# Designing a minibinder against acylphosphatase-2

Target, acylphosphatase-2: MSTAQSLKSVDYEVFGRVQGVCFRMYTEDEARKIGVVGWVKNTSKGTVTGQVQGPEDKVNSMKSWLSKVGSPSSRIDRTNFSNEKTISKLEYSNFSIRY

Starting binder: SEKEEFLDLVKRLYLLLKSFEKFVKKKKNGSEKDKKKLIKQIRNNFENMIRYVTEIAGEYLDEEYEIIMDDIMDEIFRDVKKLIRLLQ

Predicted complex (target, then binder):
């Protein structure tokens, strides 16, 4: 049997200067480059929130981007990750921006 | 006025998009070096525009215009990606 990497799901919320800087579009680009699925949206309190799903190593790469990199003009003050769990199948077919 | 500033930003964004379209049409059959250079130029110019819009929105626009501007910026970003894809 081949070794299959477990699928993970994690929620996130990014705090800082993260709205008005195309954070959602850069998140979508990075998610698609890494190969993860899920969604991202702006919140009314000025944060960016969403969910990432995929193989564990790719989810970890996306978590690193969401906490350390962000969009070119953004300033990430902190990122909360929650509800991290193993899942049996992906719940999304792509990565999308929610409005 | 706030509405006039908002409309000026939107117009500037679409003018920039049109200029990218023109450059892409000129270089789509060029060398790989020329295409790679143009991709970098488009990305840099668009990132500069994002910073400009961010500064104006934060200084002049209320929250409703800022939300609408974010959505417009997402749409323009998608168009820029489509143009870059033509060079790849």
């Amino acid at each position: 049997m081949s070794t299959a990497q477990s699928l993970k799901s994690v929620d996130y919320e990014v705090f800082g200067r993260v709205q008005g800087v195309c954070f959602r579009m850069y998140t979508e680009d990075e998610a698609r480059k890494i190969g993860v699925v899920g969604w991202v949206k702006n919140t009314s309190k000025g944060t960016v929130t969403g969910q990432v799903q995929g193989p564990e190593d790719k989810v970890n790469s996306m978590k690193s981007w969401l906490s350390k990199v962000g969009s070119p003009s953004s300033r990430i003050d902190r990122t909360n990750f929650s509800n991290e769990k193993t899942i049996s199948k992906l719940e999304y077919s792509n990565f999308s921006i929610r409005y | 006025s706030e509405k006039e500033e908002f409309l000026d930003l939107v117009k500037r964004l679409y003018l920039l998009l049109k200029s990218f379209e023109k450059f892409v049409k000129k270089k789509k059959n060029g060398s790989e070096k020329d295409k790679k250079k143009l991709i970098k130029q488009i990305r840099n110019n668009f990132e500069n525009m994002i910073r400009y819009v961010t500064e104006i929105a934060g200084e002049y626009l209320d929250e409703e215009y800022e939300i609408i501007m974010d959505d417009i910026m997402d749409e323009i970003f998608r168009d820029v990606k489509k143009l870059i894809r033509l060079l790849q």

All structures and binding outcomes here are computed predictions, not experimental measurements.

## Round 1: Glu47Phe

Each round is compared with the reference, the best design so far, initially the starting binder. Substitutions are always in the binder. Glu47, in its second helix, rests against the target's loop residue Pro72. What happens with phenylalanine there?

Prediction: The substitution is expected to reduce affinity, so the reference stays.

Phe47 meets the target's Tyr26 instead of Pro72. Elsewhere, the binder's Thr54 loses its hydrogen bond to the target's Gly20 backbone, and binder Asp70 loses one to target Arg24. The ring may shift the binder enough to disturb these bonds.

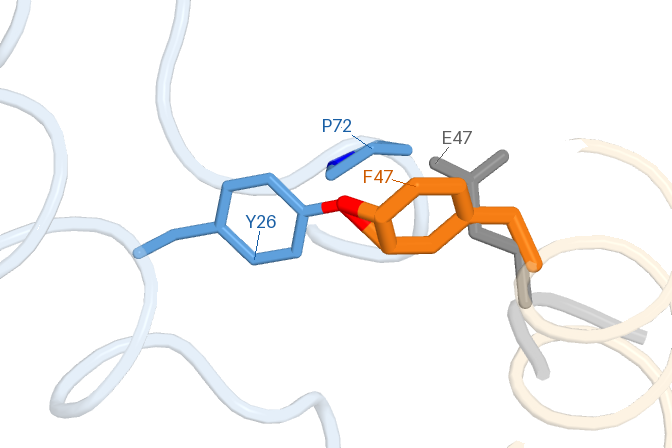
Glu47Phe beside the target's Tyr26 and Pro72, with the old side chain gray, the new one orange and target residues blue. Each close-up shows one of several predicted models, with close polar atoms joined by dashes; the discussion ignores those that don't recur across predictions.

## Round 2: Glu66Gln and Ile67Leu

Neither Glu66 nor Ile67, in the binder's third helix, contacts the target steadily. Does removing one's charge and reshaping the other matter?

Prediction: Together they are expected to enhance affinity, and both enter the reference.

Leu67 lies against the target's Gln19, while Gln66 grazes its Gly20. Among other shifts, binder Arg51 reaches target Pro72, and binder Thr54 hydrogen-bonds to target Ser73 instead of Gly20. A better fit along the target's loops is plausible, though neither substitution can be credited alone.

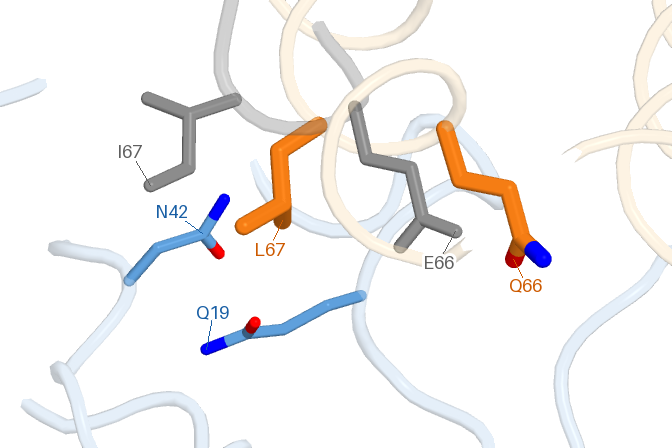
Glu66Gln and Ile67Leu with the target's Gln19 and Asn42.

## Round 3: Phe77Leu

Phe77, in the binder's third helix, sits against the target's Cys22, Met25 and Tyr26. How does the smaller, still hydrophobic leucine compare?

Prediction: Affinity is expected to fall, and Phe77 stays.

Leu77 keeps only the Met25 contact, and binder Asp74 loses its hydrogen bond to target Tyr99. Leucine probably covers too little of a surface that a broad ring can span.

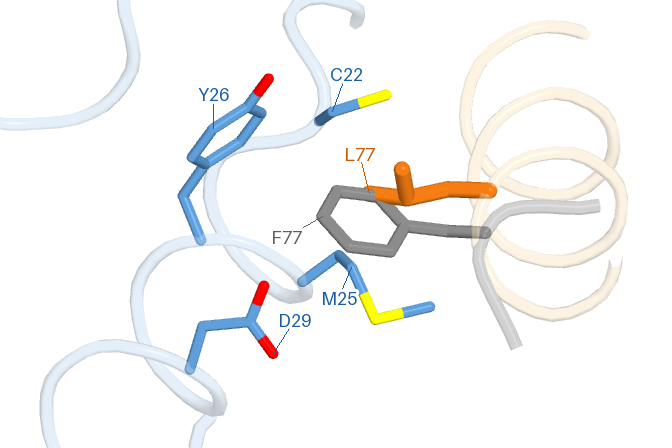
Phe77Leu with the target's Cys22, Met25, Tyr26 and Asp29.

## Round 4: Asp70Glu

The binder's Asp70, in the third helix, hydrogen-bonds to the target's Asn42 and to the backbone of its Gly20, Val21 and Cys22. It also forms a salt bridge with target Arg24. What does lengthening it by one carbon do?

Prediction: This is expected to enhance affinity, and Glu70 joins the reference.

Glu70 preserves those interactions and adds close packing with Cys22 and Arg24. Backbone NH groups in a loop can cradle a negative charge, and the longer side chain probably seats its carboxylate more snugly there.

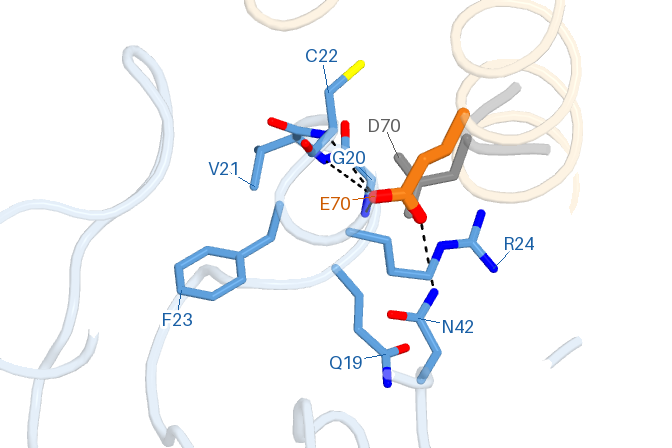
Asp70Glu with the target's Gln19 through Arg24 and Asn42.

## Round 5: Arg51Tyr and Leu67Met

Arg51, in the binder's second helix, touches the target's Pro72, and binder Leu67 touches target Gln19. How do an aromatic ring and a flexible methionine fare in their places?

Prediction: The pair is expected to reduce affinity and is dropped.

Tyr51 contacts the target's Ser73 instead, and Met67 finds no lasting partner. Binder Glu70 also loses its hydrogen bond to the target's Val21 backbone, suggesting a looser hold on that loop.

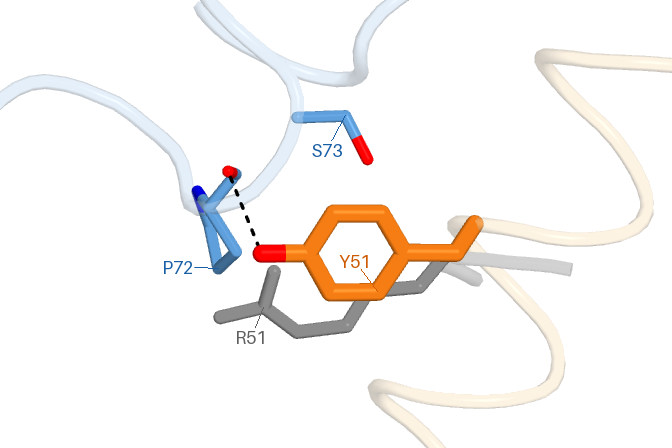
Arg51Tyr beside the target's Pro72 and Ser73.

## Round 6: Glu70Gln

The binder's Glu70 engages the target's backbone from Gly20 to Cys22, along with Arg24 and Asn42. Glutamine is similar in size and can hydrogen-bond, but is neutral. What follows from the exchange?

Prediction: A large reduction in affinity is expected, so Glu70 remains.

The binder can no longer be placed reliably on the target. An amide cannot form the salt bridge, and it replaces an accepting oxygen with a donor. Since shape changes so little, the carboxylate itself appears essential.

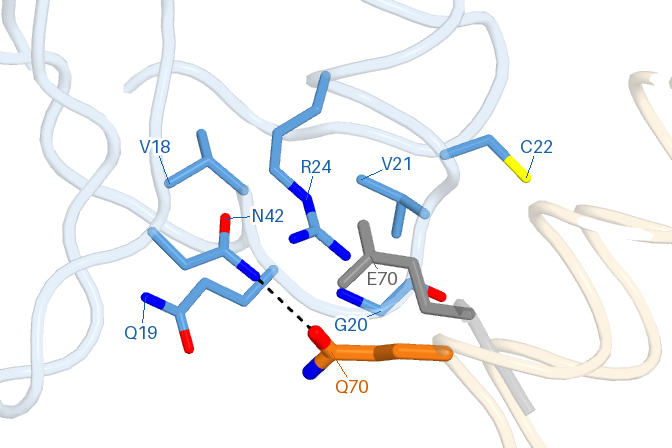
Glu70Gln with the target's Val18 through Cys22, Arg24 and Asn42.

## Round 7: Arg51Tyr and Leu67Asn

The binder's Arg51 and Leu67 still contact the target's Pro72 and Gln19, respectively. What if Tyr51 is paired with a small polar residue at 67?

Prediction: This combination is expected to reduce affinity, leaving the reference unchanged.

Tyr51 only brushes the target's Ser73, and Asn67 makes no steady contact. Binder Glu70 loses its bond to target Val21 and its packing with Cys22. Rounds 5 and 7 both add tyrosine and remove leucine, so either change could be responsible.

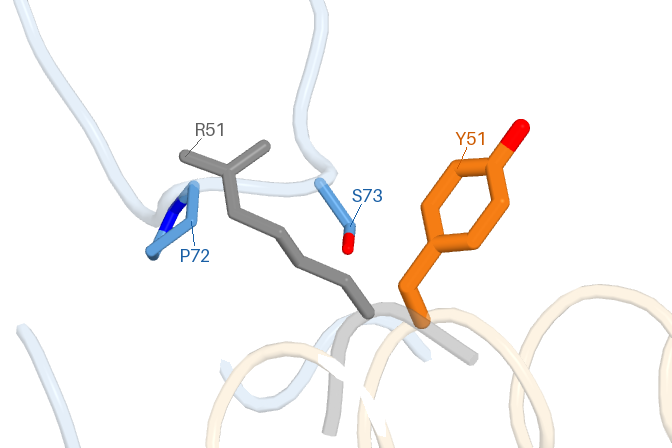
Arg51Tyr with the target's Pro72 and Ser73.

## Round 8: Met73Arg and Phe77Met

On the binder's third helix, Met73 touches the target's Cys22, while Phe77 covers its Met25 and Tyr26. What do arginine and methionine make of this patch?

Prediction: Affinity is expected to drop sharply, and neither substitution is kept.

No dependable binding arrangement emerges, so new contacts cannot be described. Putting a charge against a largely nonpolar surface may be costly, as may losing the ring.

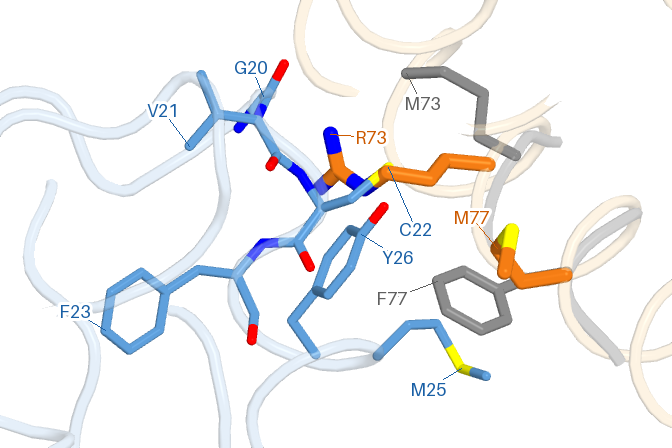
Met73Arg and Phe77Met laid onto the earlier design's pose, with the target's Gly20 through Phe23, Met25 and Tyr26.

## Round 9: Leu67Phe and Asp71Pro

The binder's Leu67 adjoins the target's Gln19, and one turn along the helix, Asp71 forms a salt bridge with target Arg24. How does the design respond to phenylalanine and proline?

Prediction: They are expected to reduce affinity greatly and are discarded.

The binder's position becomes uncertain. Proline cannot make the salt bridge and tends to distort helices, a likely problem next to binder Glu70. The effect of Phe67 cannot be separated from this.

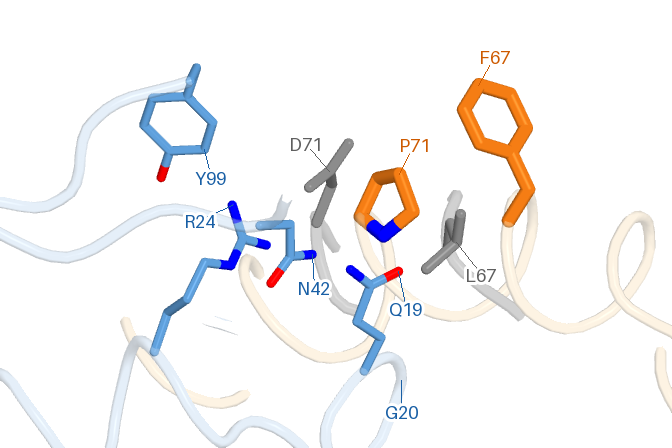
Leu67Phe and Asp71Pro with the target's Gln19, Gly20, Arg24, Asn42 and Tyr99.

## Round 10: Glu70Asp and Arg78Ala

The binder's Glu70 holds the target's Gly20 loop and Arg24. Further along the third helix, Arg78 touches target Met25 and hydrogen-bonds to target Tyr99. What happens when both are shortened?

Prediction: A steep reduction in affinity is expected, and the reference stands.

Asp70 lacks the Arg24 salt bridge and the bond to the Cys22 backbone, while Ala78 makes no steady contact. Binder Asp74 gains packing with target Ile97 and Tyr99, apparently too little to compensate.

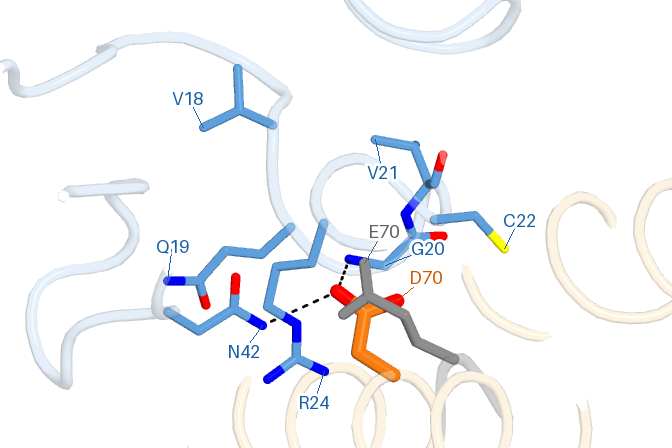
Glu70Asp with the target's Val18 through Cys22, Arg24 and Asn42.

## Round 11: Glu47Tyr and Asp74Phe

The binder's Glu47 touches the target's Pro72. Asp74, in the third helix, forms a salt bridge with target Arg24, touches Met25 and hydrogen-bonds to Tyr99. How do aromatic residues compare with these acids?

Prediction: The pair is expected to reduce affinity substantially, so both acids stay.

Tyr47 hydrogen-bonds to the target's Asp29, and Phe74 nestles among its Arg24, Met25, Ile97 and Tyr99. Yet the Arg24 salt bridges from binder positions 71 and 74 both disappear. Extra packing seems a poor trade for charge pairing here.

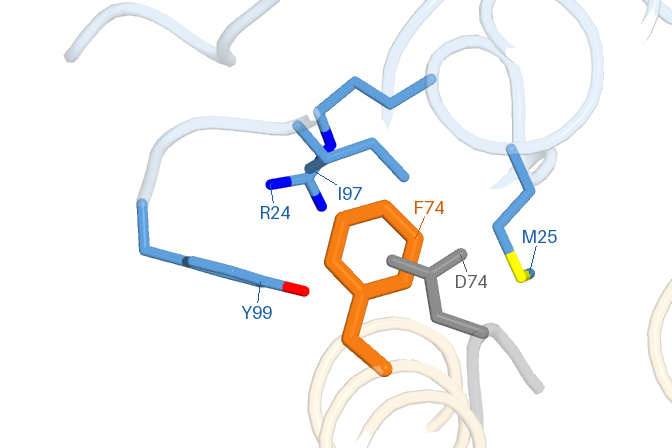
Asp74Phe with the target's Arg24, Met25, Ile97 and Tyr99.

## Round 12: Glu47Val and Arg51Leu

The binder's Glu47 and Arg51, a helical turn apart, both touch the target's Pro72. What is the effect of making both hydrophobic?

Prediction: Affinity is expected to be much reduced, and the reference is retained.

Leu51 still contacts Pro72, but Val47 merely skims the target's Tyr26. Binder Glu70 loses its bond to target Val21, and binder Phe77 leaves Tyr26. Although binder Phe46 and Ile50 now reach target Met25, the rearranged fit appears poorer.

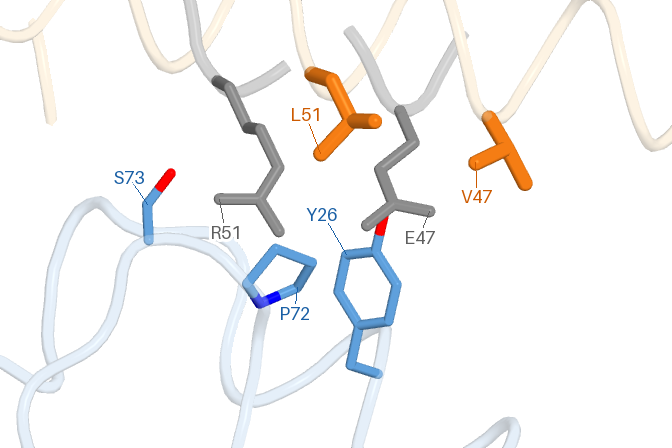
Glu47Val and Arg51Leu with the target's Tyr26, Pro72 and Ser73.

## Round 13: Asp71Leu and Phe77Pro

The binder's Asp71 pairs with the target's Arg24, and binder Phe77 lies over target Met25 and Tyr26. What comes of leucine and proline at these positions?

Prediction: They are expected to reduce affinity severely, and neither carries forward.

The model gives no trustworthy placement. A salt bridge and an aromatic ring are removed together, and proline may bend the third helix. Any of these could contribute.

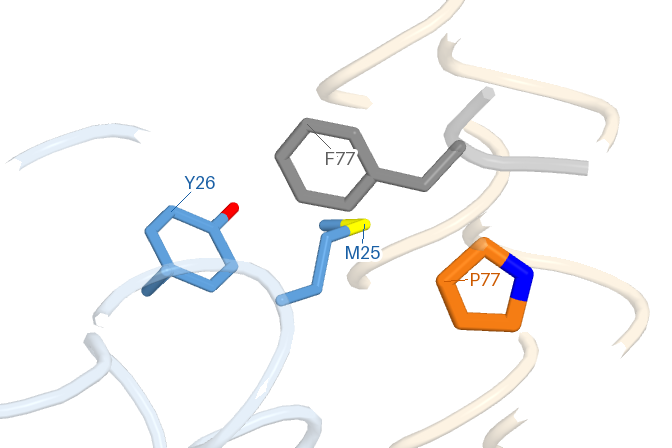
Phe77Pro beside the target's Met25 and Tyr26.

## Round 14: Arg51Ala and Glu70Asp

The binder's Arg51 meets the target's Pro72, while Glu70 bonds to the target's Gly20 loop, Arg24 and Asn42. How does aspartate at 70 fare alongside alanine at 51?

Prediction: The expected reduction in affinity is large, so the reference holds.

Ala51 makes only glancing contact with the target's Ser73. Asp70 keeps the salt bridge and the bonds to Gly20 and Asn42, but misses the Val21 and Cys22 backbone. This fits round 4's preference for glutamate, though Ala51 may share the cost.

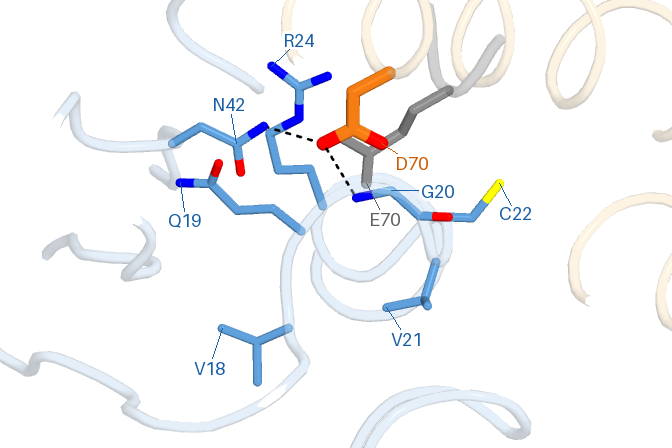
Glu70Asp with the target's Val18 through Cys22, Arg24 and Asn42.

## Round 15: Arg51Glu and Arg78Tyr

The binder's Arg51 contacts the target's Pro72, and binder Arg78 contacts target Met25 and Tyr99. What results from one charge reversal and one aromatic substitution?

Prediction: Reduced affinity is expected, and both arginines remain.

Glu51 keeps the Pro72 contact, but Tyr78 has no steady partner. Binder Lys81 loses its salt bridge with target Asp29, and binder Phe77 loses target Tyr26. The far end of the third helix may be less firmly held.

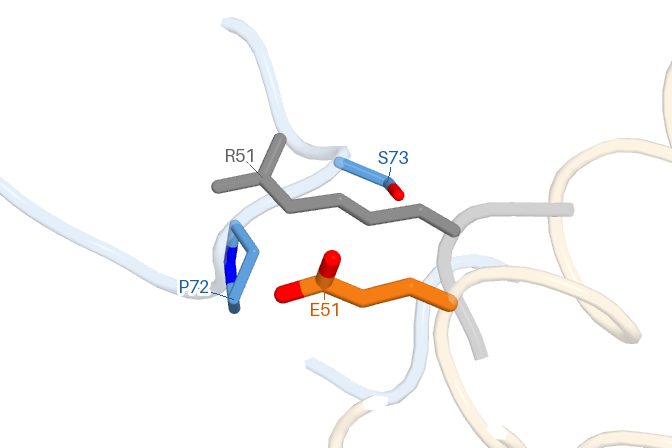
Arg51Glu beside the target's Pro72 and Ser73.

## Round 16: Arg51Lys and Lys81Arg

The binder's Arg51 touches the target's Pro72. Lys81, late in the third helix, forms a salt bridge with target Asp29, near the target's positively charged Arg32. Does exchanging lysine and arginine make a difference?

Prediction: The exchange is expected to enhance affinity and becomes the reference.

Lys51 lightly touches the target's Pro72 and Ser73. Arg81 bridges to both Glu28 and Asp29 on the target, while remaining near Arg32. Arginine's broad charged group may suit these neighboring acids, though the two substitutions are not tested separately.

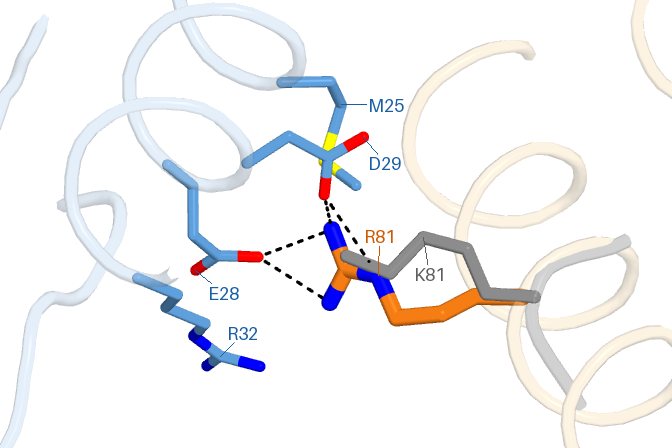
Lys81Arg with the target's Met25, Glu28, Asp29 and Arg32.

## Round 17: Gly58Leu and Phe77Tyr

Gly58, in the binder's second helix, has no steady target contact. Binder Phe77 now touches the target's Met25, Tyr26 and Asp29. What does adding a side chain to one and a hydroxyl to the other do?

Prediction: The pair is expected to enhance affinity greatly, and both are adopted.

Leu58 settles against the target's Val21. Tyr77 keeps Met25, gives up Tyr26 and hydrogen-bonds to Asp29. Binder Phe46 and Ile50 reach Met25, while binder Glu47 leaves target Pro72. New nonpolar contact, the hydrogen bond and leucine's greater helix preference could all contribute.

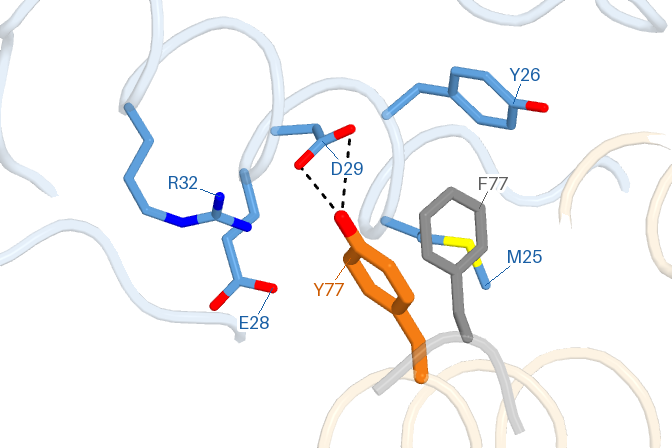
Phe77Tyr with the target's Met25, Tyr26, Glu28, Asp29 and Arg32.

## The resulting design

The best design comes from round 17, with a confidently modelled interface and much higher predicted affinity than the start. It carries Arg51Lys, Gly58Leu, Glu66Gln, Ile67Leu, Asp70Glu, Phe77Tyr and Lys81Arg.

Final binder: SEKEEFLDLVKRLYLLLKSFEKFVKKKKNGSEKDKKKLIKQIRNNFENMIKYVTEIALEYLDEEYQLIMEDIMDEIYRDVRKLIRLLQ

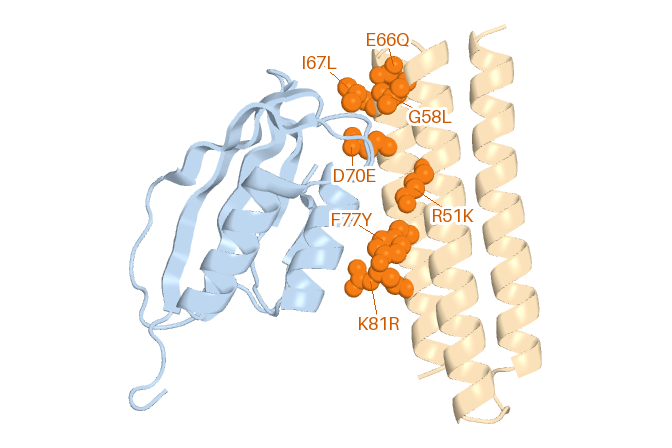
The whole final complex, with the target pale blue, the binder pale orange and side chains that differ from the start as orange spheres.

## What this target wants

The predictions favor an acidic center. Binder position 70 needs a carboxylate, preferably glutamate, to engage the target's Gly20 to Cys22 backbone, Arg24 and Asn42. Binder Asp71 and Asp74 also pair with Arg24 and contact the target's Tyr99, to which binder Arg78 hydrogen-bonds.

Around this center, the favored design supplies largely nonpolar contacts: binder Thr54 and Leu58 against target Val21, Met73 against Cys22, Phe46 and Ile50 against Met25, and Leu67 against Gln19. Position 77 favors an aromatic ring over Met25, with tyrosine also able to bond to Asp29. The design keeps positive residues at the edges, Lys51 beside the target's Pro72 and Arg81 paired with its Glu28.

The clearest things to avoid, from single substitutions, are neutralizing Glu70, shrinking position 77 to leucine and placing phenylalanine at 47. Paired substitutions also argue, less directly, against proline in the third helix, arginine at 73, removing Arg78, and trading the acids around the target's Arg24 for hydrophobic bulk.